Student: The target is a cytochrome c domain-containing protein from Betaproteobacteria.

Target sequence: MSFARTLAATLGASATLACLSTADAASPRCPESRATKKAPDDYLQRKNPVAPEAYKKKVAEEIFFGDGLSIACASCHGAKGDGAGDMASMFDPPPRNFRCKATMADVPDGQVFWVVRFGSPGTSMPPHKHLSDERIWQVVLYLRQLAN

Starting minibinder: GDKELYEKYVKGLKKEVKKLKKLKKKFEKKVKNEELRAKVVNLAEILILFNKVLAKRYGPGDVKKMKKHYKKLMKLTKDNVKFALKKVKELDN

Modelled complex:
Amino acid sequence: MSFARTLAATLGASATLACLSTADAASPRCPESRATKKAPDDYLQRKNPVAPEAYKKKVAEEIFFGDGLSIACASCHGAKGDGAGDMASMFDPPPRNFRCKATMADVPDGQVFWVVRFGSPGTSMPPHKHLSDERIWQVVLYLRQLAN
Amino acid sequence: GDKELYEKYVKGLKKEVKKLKKLKKKFEKKVKNEELRAKVVNLAEILILFNKVLAKRYGPGDVKKMKKHYKKLMKLTKDNVKFALKKVKELDN
Repeated sequence: MSFARTLAATLGASATLACLSTADAASPRCPESRATKKAPDDYLQRKNPVAPEAYKKKVAEEIFFGDGLSIACASCHGAKGDGAGDMASMFDPPPRNFRCKATMADVPDGQVFWVVRFGSPGTSMPPHKHLSDERIWQVVLYLRQLAN
Repeated sequence: GDKELYEKYVKGLKKEVKKLKKLKKKFEKKVKNEELRAKVVNLAEILILFNKVLAKRYGPGDVKKMKKHYKKLMKLTKDNVKFALKKVKELDN
């Protein structure tokens, strides 16, 4: 009884520290449960019109990693797209982890498109009003490549 | 101390927001090329947001965490503003 109680207390303290470290260090969250505002229905219903054969990886990477006149997605989302960019701990909630298949499977392409265009209300994800629709759709394909 | 350093960082971030709002308005009014204007206005808006976020993210007890982000954000802001101004001068007909 006392031996088991001591082990449980130690494990409990360690688990608590691990949870705090994960939340505080902007570590990859998967799955992620957060209430994000849904896009309007006309955006939610949109399917990515860019076929896999028309994917322009170089274009998507220039947007994701930055071209000098725009802020790189990777600055916040990380070079791996795991939500652990150099600036990630500055934000609450932290940047979304695109590598999490469990989370991303439930996020329609139209929702991703809308968030890139208009930002995510209640978060620090900014709008990217300067990107054309086609370029946003290319980024959506890139983001889908990151999911497990 | 830490409180004075925190207050210096917040003041610097708020000053940067004011500069960026003026720059955004300048870009909106004076950049003739529509595509270039959209890019540099959006850049200014993003930088405004990031500086506002950092100014509110931490308190005086977190100044060491704030310092790391402050340095990175000031460099990011300065470099991007410098580049945007250069491109407007070179490309805006």

Tutor: All structures and binding effects here are computed estimates that experiments would have to confirm.

Student: In the first trial, how does A84Y affect recognition? The binder's A84 only grazes target L69.

Tutor: Predicted recognition is essentially the same. The tyrosine finds no lasting partner, so its bulk seems to go unused. The starting design remains the parent.

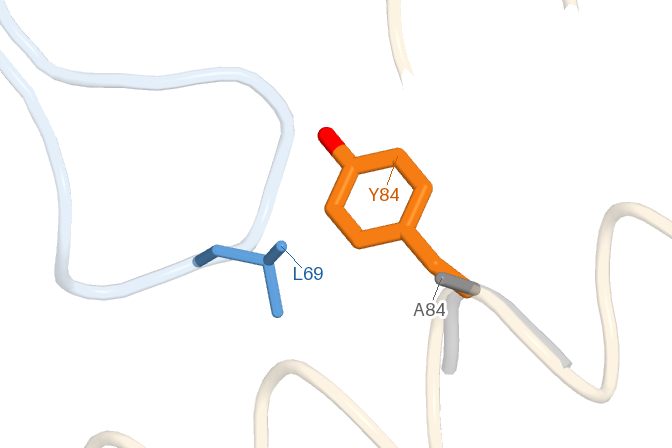
A84Y near target L69, with the old side chain gray, the new one orange and the target blue. Dashes in these pictures mark polar contacts in a single prediction; a bond that most other predictions lack is treated as absent in the text.

Student: V53 rests against target F91. Is V53E likely to reinforce the interaction?

Tutor: No, it is predicted to leave it as is. Glutamate keeps F91 and reaches target S124, but forms no hydrogen bond there. The parent stays.

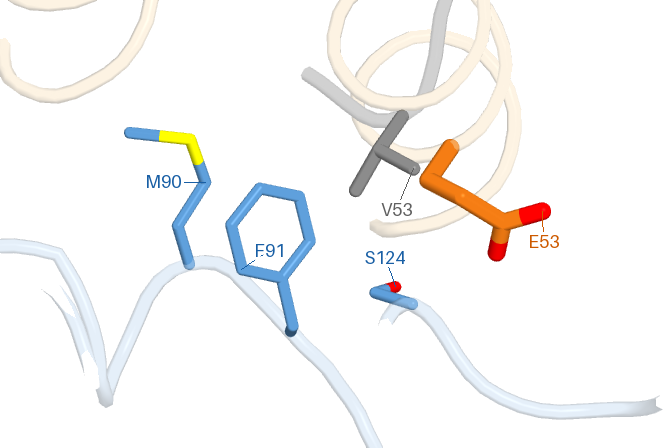
V53E beside target M90, F91 and S124.

Student: E45 forms a salt bridge with target K129. Does E45Y improve on the parent?

Tutor: No, computed binding is on a par, so E45 stays. The ring lies against target P127, perhaps compensating for the lost charge pair.

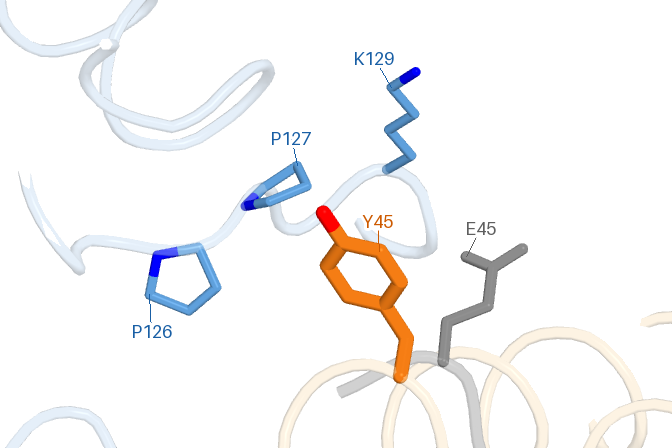
E45Y with target P126, P127 and K129.

Student: Would L43Q mature affinity? The leucine sits against target I71.

Tutor: Predicted affinity stays flat, and the mutation is dropped. Glutamine just brushes target L69 and I71. Binder K39 gains a salt bridge to target D67 while E45 loses its own, which may even out.

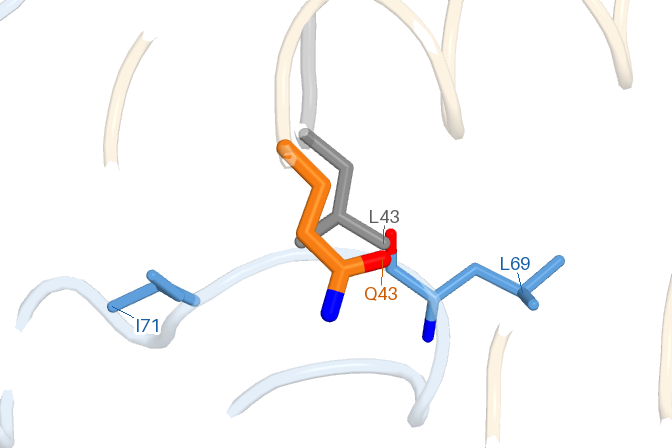
L43Q near target L69 and I71.

Student: I only want variants that improve binding. Does V53H, replacing that valine against target F91, qualify?

Tutor: It does; predicted binding goes up, and this becomes the parent. Histidine keeps F91 and hydrogen-bonds to target S124. Contacts shift elsewhere too, but a ring that both packs and bonds plausibly offers what valine and glutamate do not.

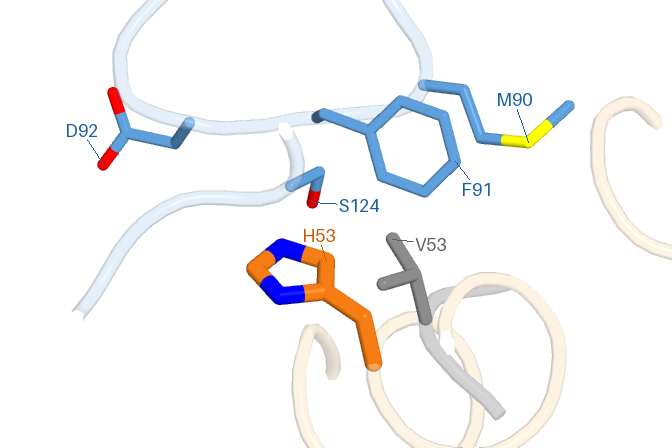
V53H with target M90, F91, D92 and S124.

Student: Rate L43Q+H53V+N80K. In the parent, L43 touches target S70 and I71, H53 engages F91 and S124, and N80 skims G68 and I71.

Tutor: Harmful, by prediction, so we keep the parent. Q43 hydrogen-bonds to the target backbone at L69 and I71, and K80 at G68, but valine gives up S124. That reversal is a reasonable suspect, though the mutations are not separated here.

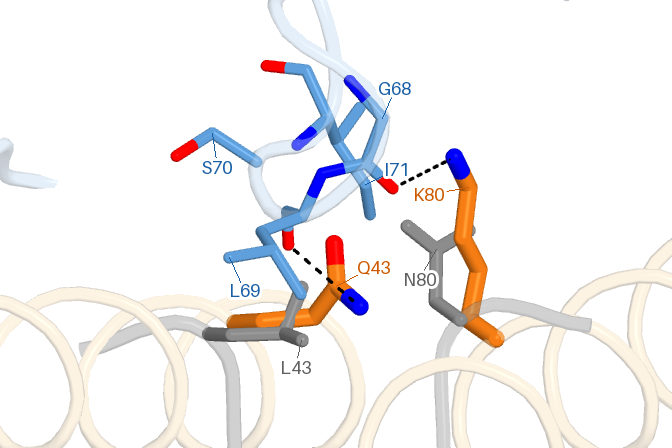
L43Q and N80K beside target G68, L69, S70 and I71.

Student: H69 hydrogen-bonds to the backbone of target S89 and nestles against S89 and M90. What does H69Y do to recognition?

Tutor: Predicted recognition suffers badly, and H69 stays. Tyrosine still bonds to S89 and adds target M87, but binder A38, K39 and N42 lose contacts on the neighbouring helix. The larger ring may shift how the binder sits.

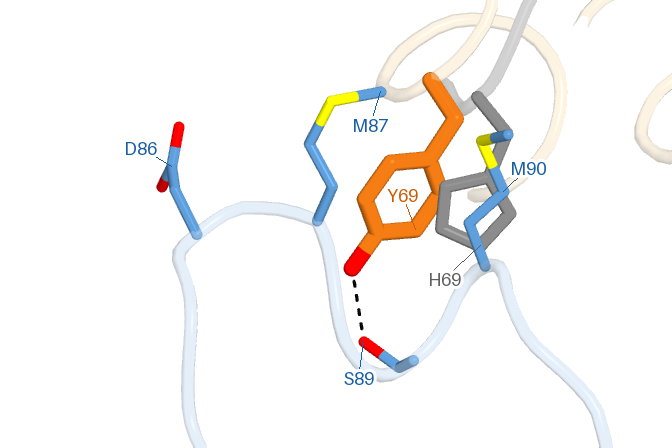
H69Y among target D86, M87, S89 and M90.

Student: Is L43M+H69Q+L76F likely to reinforce the interaction? L43 meets target S70 and I71, H69 meets S89 and M90, and L76 meets I71 and M87.

Tutor: No, the modelled interaction is about as strong, so the parent stands. M43 keeps I71, Q69 bonds to S89, and F76 adds target S75. Binder F50 loses I71 and M87, so gains and losses may cancel.

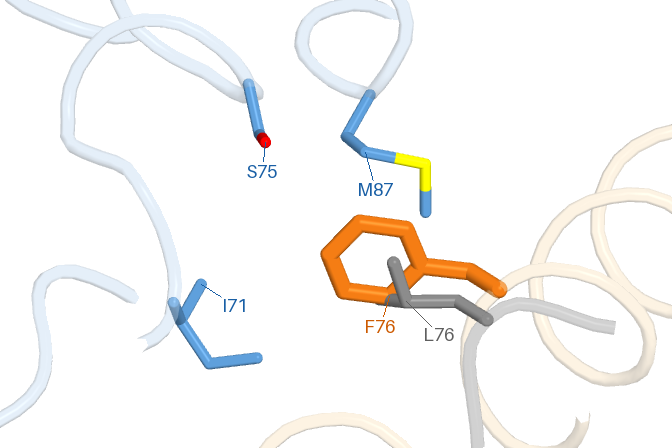
L76F with target I71, S75 and M87.

Student: Does L43M alone, replacing the leucine on target S70 and I71, improve binding?

Tutor: No, predicted binding declines, and L43 stays. Methionine hardly reaches target L69 and I71, while binder N42 loses contacts with target H128 and K129. Since glutamine was tolerated in the starting design, the cost probably depends on the surroundings.

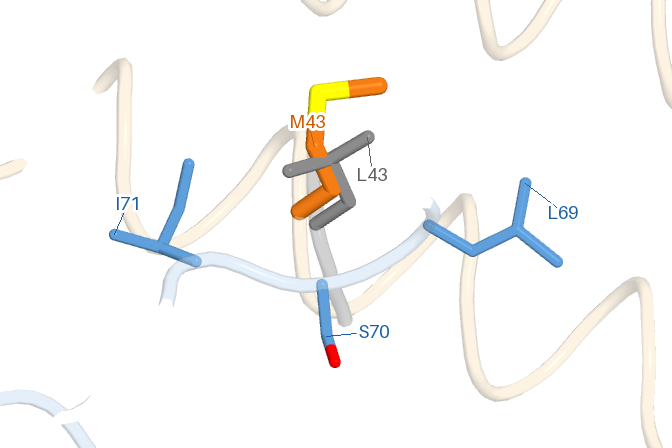
L43M near target L69, S70 and I71.

Student: F50 lies among target I71, M87, F91 and P126. Would F50Y mature affinity?

Tutor: No, it erodes predicted affinity and is discarded. Tyrosine touches the same residues, but its hydroxyl gains no hydrogen bond, which may be costly in such a nonpolar spot.

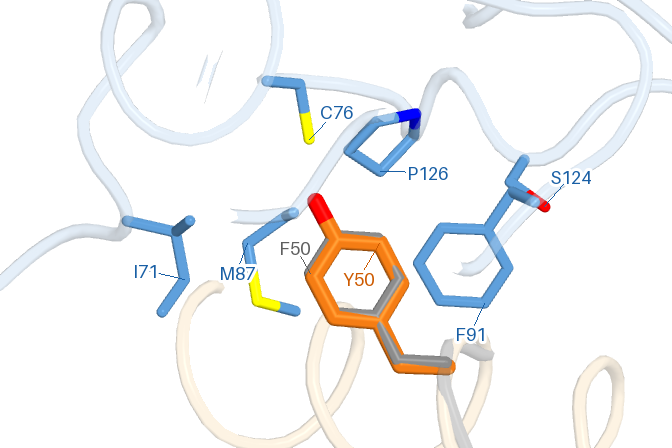
F50Y amid target I71, M87, F91 and P126.

Student: Does L43M+L76F+F83H qualify as an improvement? L43 contacts target S70 and I71, L76 contacts I71 and M87, and F83 covers G68 and L69.

Tutor: It qualifies; computed binding rises, and all three mutations enter the parent. M43 holds I71, F76 adds target S75, and H83 hydrogen-bonds to the G68 backbone. The earlier set with H69Q instead of F83H was level, so adding H83, keeping H69, or both may matter.

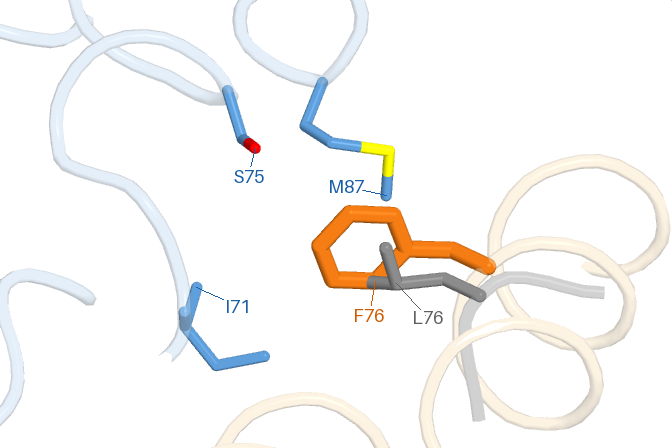
L76F against target I71, S75 and M87.

Student: How would you rate L49W+H69F+N80I? L49 touches target P126, H69 engages S89 and M90, and N80 touches I71.

Tutor: Predicted to be harmful, so none is kept. W49 spreads over target S124 to P127 and bonds to the T123 backbone, and I80 retains I71. But F69 cannot hydrogen-bond to S89, and binder E45 loses its salt bridge. Those losses may outweigh the added surface.

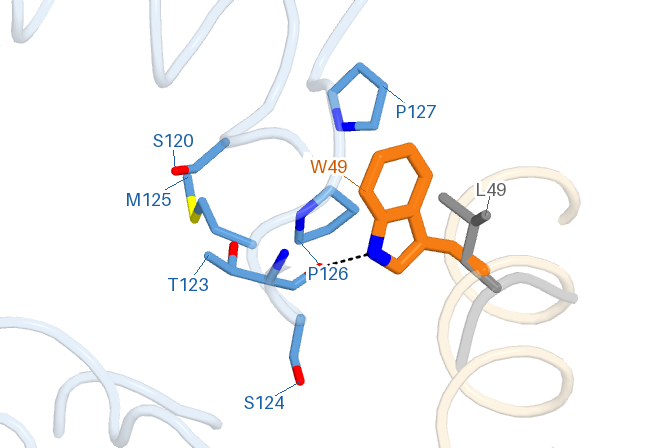
L49W along target T123, S124, M125, P126 and P127.

Student: V88 has no stable contact with the target. How does V88I affect recognition?

Tutor: It looks unchanged in the prediction, and V88 stays. Isoleucine makes no lasting contact either.

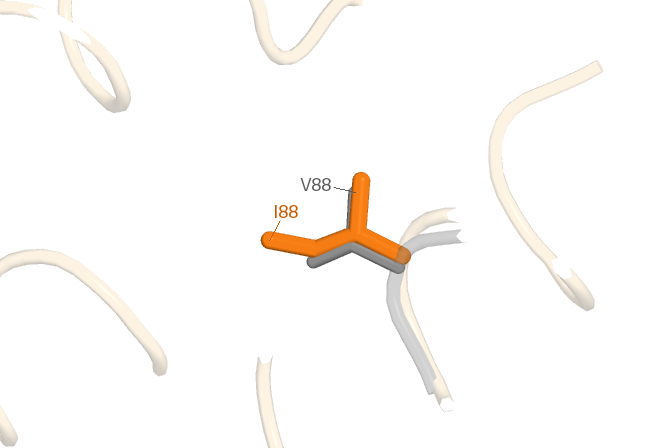
V88I, with no target residue close enough to draw.

Student: N51 also lacks a steady target partner. Would N51L reinforce the interaction?

Tutor: No, it is expected to stay as is, and the parent is retained. Leucine doesn't engage the target. As with V88I, binder H69 loses its bond to target S89, so that bond alone seems not to be decisive.

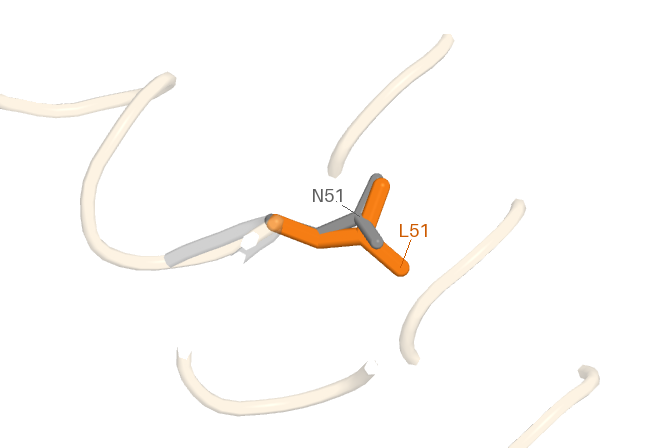
N51L, with no target residue near enough to show.

Student: Does H69I+K75R+A84M beat the parent? H69 engages target S89 and M90, K75 has no steady partner, and A84 grazes L69.

Tutor: No, predicted binding falls sharply, and the set is rejected. I69 keeps only M90, while R75 and M84 make no stable contact. Losing both packing and bonding at S89 is a plausible cause, but the other mutations could contribute.

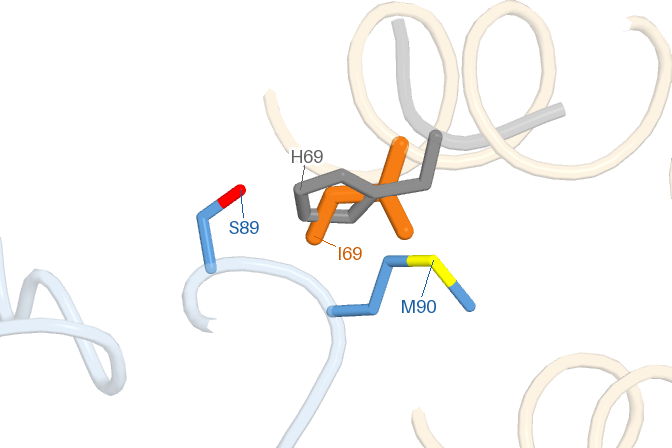
H69I beside target S89 and M90.

Student: Would A38L+F50V+F76Y mature affinity? A38 brushes target H130, F50 meets C76, F91 and P126, and F76 meets I71, S75 and M87.

Tutor: No, modelled affinity erodes, so the parent holds. L38 leans on H130 and Y76 hydrogen-bonds to S75, but V50 reaches only F91. Shrinking that side chain may leave a gap, though it is not tested alone.

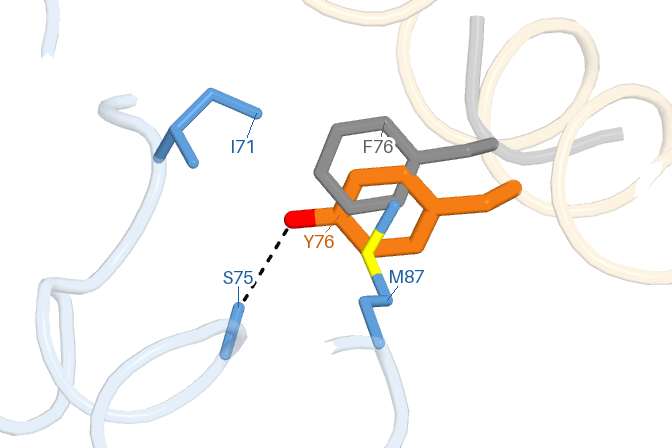
F76Y with target I71, S75 and M87.

Student: H83 touches target G68 and bonds to its backbone. Does H83E count as an improvement?

Tutor: It does; predicted binding increases, making this the parent. Glutamate keeps the contact without the hydrogen bond. Instead, the backbone of binder A84 bonds to G68, and binder V40 meets target L69. Removing the ring may let that target loop settle closer.

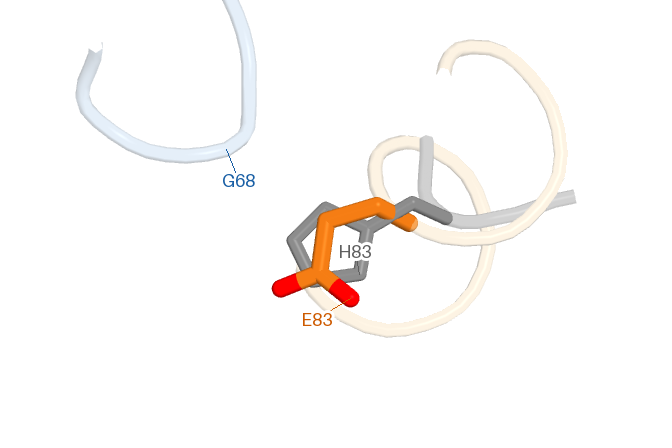
H83E next to target G68.

Student: Rate N42Q. The asparagine touches target H128 and hydrogen-bonds to H130 and the P127 backbone.

Tutor: Harmful, according to the prediction, so N42 stays. Glutamine rests on H130 but loses H128 and the hydrogen bonds. Its extra methylene probably carries the amide past its partners.

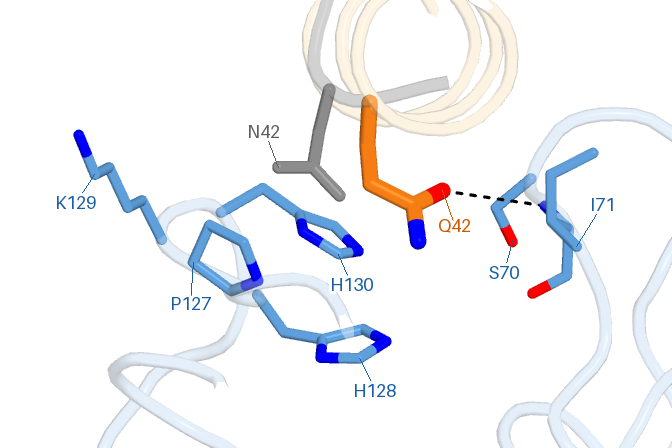
N42Q with target P127, H128, K129 and H130.

Student: Which design is best overall?

Tutor: The one carrying L43M+V53H+L76F+F83E, which is predicted to bind far better than the start, with a confidently modelled interface.

Final sequence: GDKELYEKYVKGLKKEVKKLKKLKKKFEKKVKNEELRAKVVNMAEILILFNKHLAKRYGPGDVKKMKKHYKKLMKFTKDNVKEALKKVKELDN

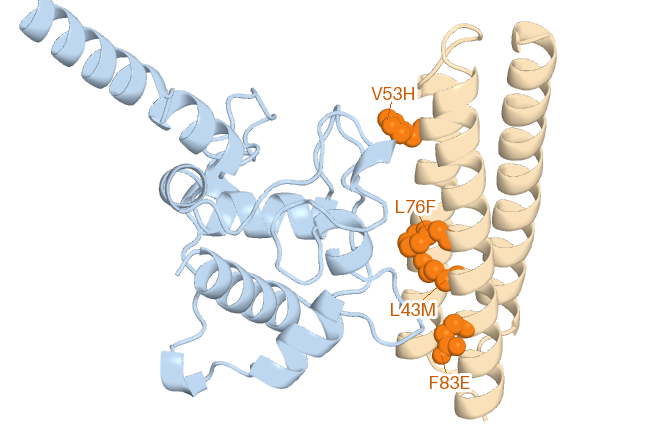
The final complex, with the target pale blue, the binder pale orange and side chains that differ from the start as orange spheres.

Student: So what does this target want from a binder?

Tutor: The predictions favor a nonpolar core on the binder's second and third helices. M43, I46, L47 and F76 gather around target I71, with the methionine helpful, if at all, only in combination. F50 meets target F91 and P126, and L36 and V40 cover target L69.

Around that core, they favor polar side chains of the right reach: N42 for target P127 and H130, H53 for S124, and H69 for S89 and M90. Glutamate at binder position 83 suits the target's G68 loop. Binder E35, K39 and E45 pair with target R135, D67 and K129, though the E45 bridge looks replaceable.

They argue against lengthening N42, adding a hydroxyl to F50 or putting tyrosine at 69. With less certainty, they also disfavor shrinking F50 or making 69 nonpolar. Nonpolar substitutions that never engage the target, as at 51, 84 and 88, bring no predicted gain.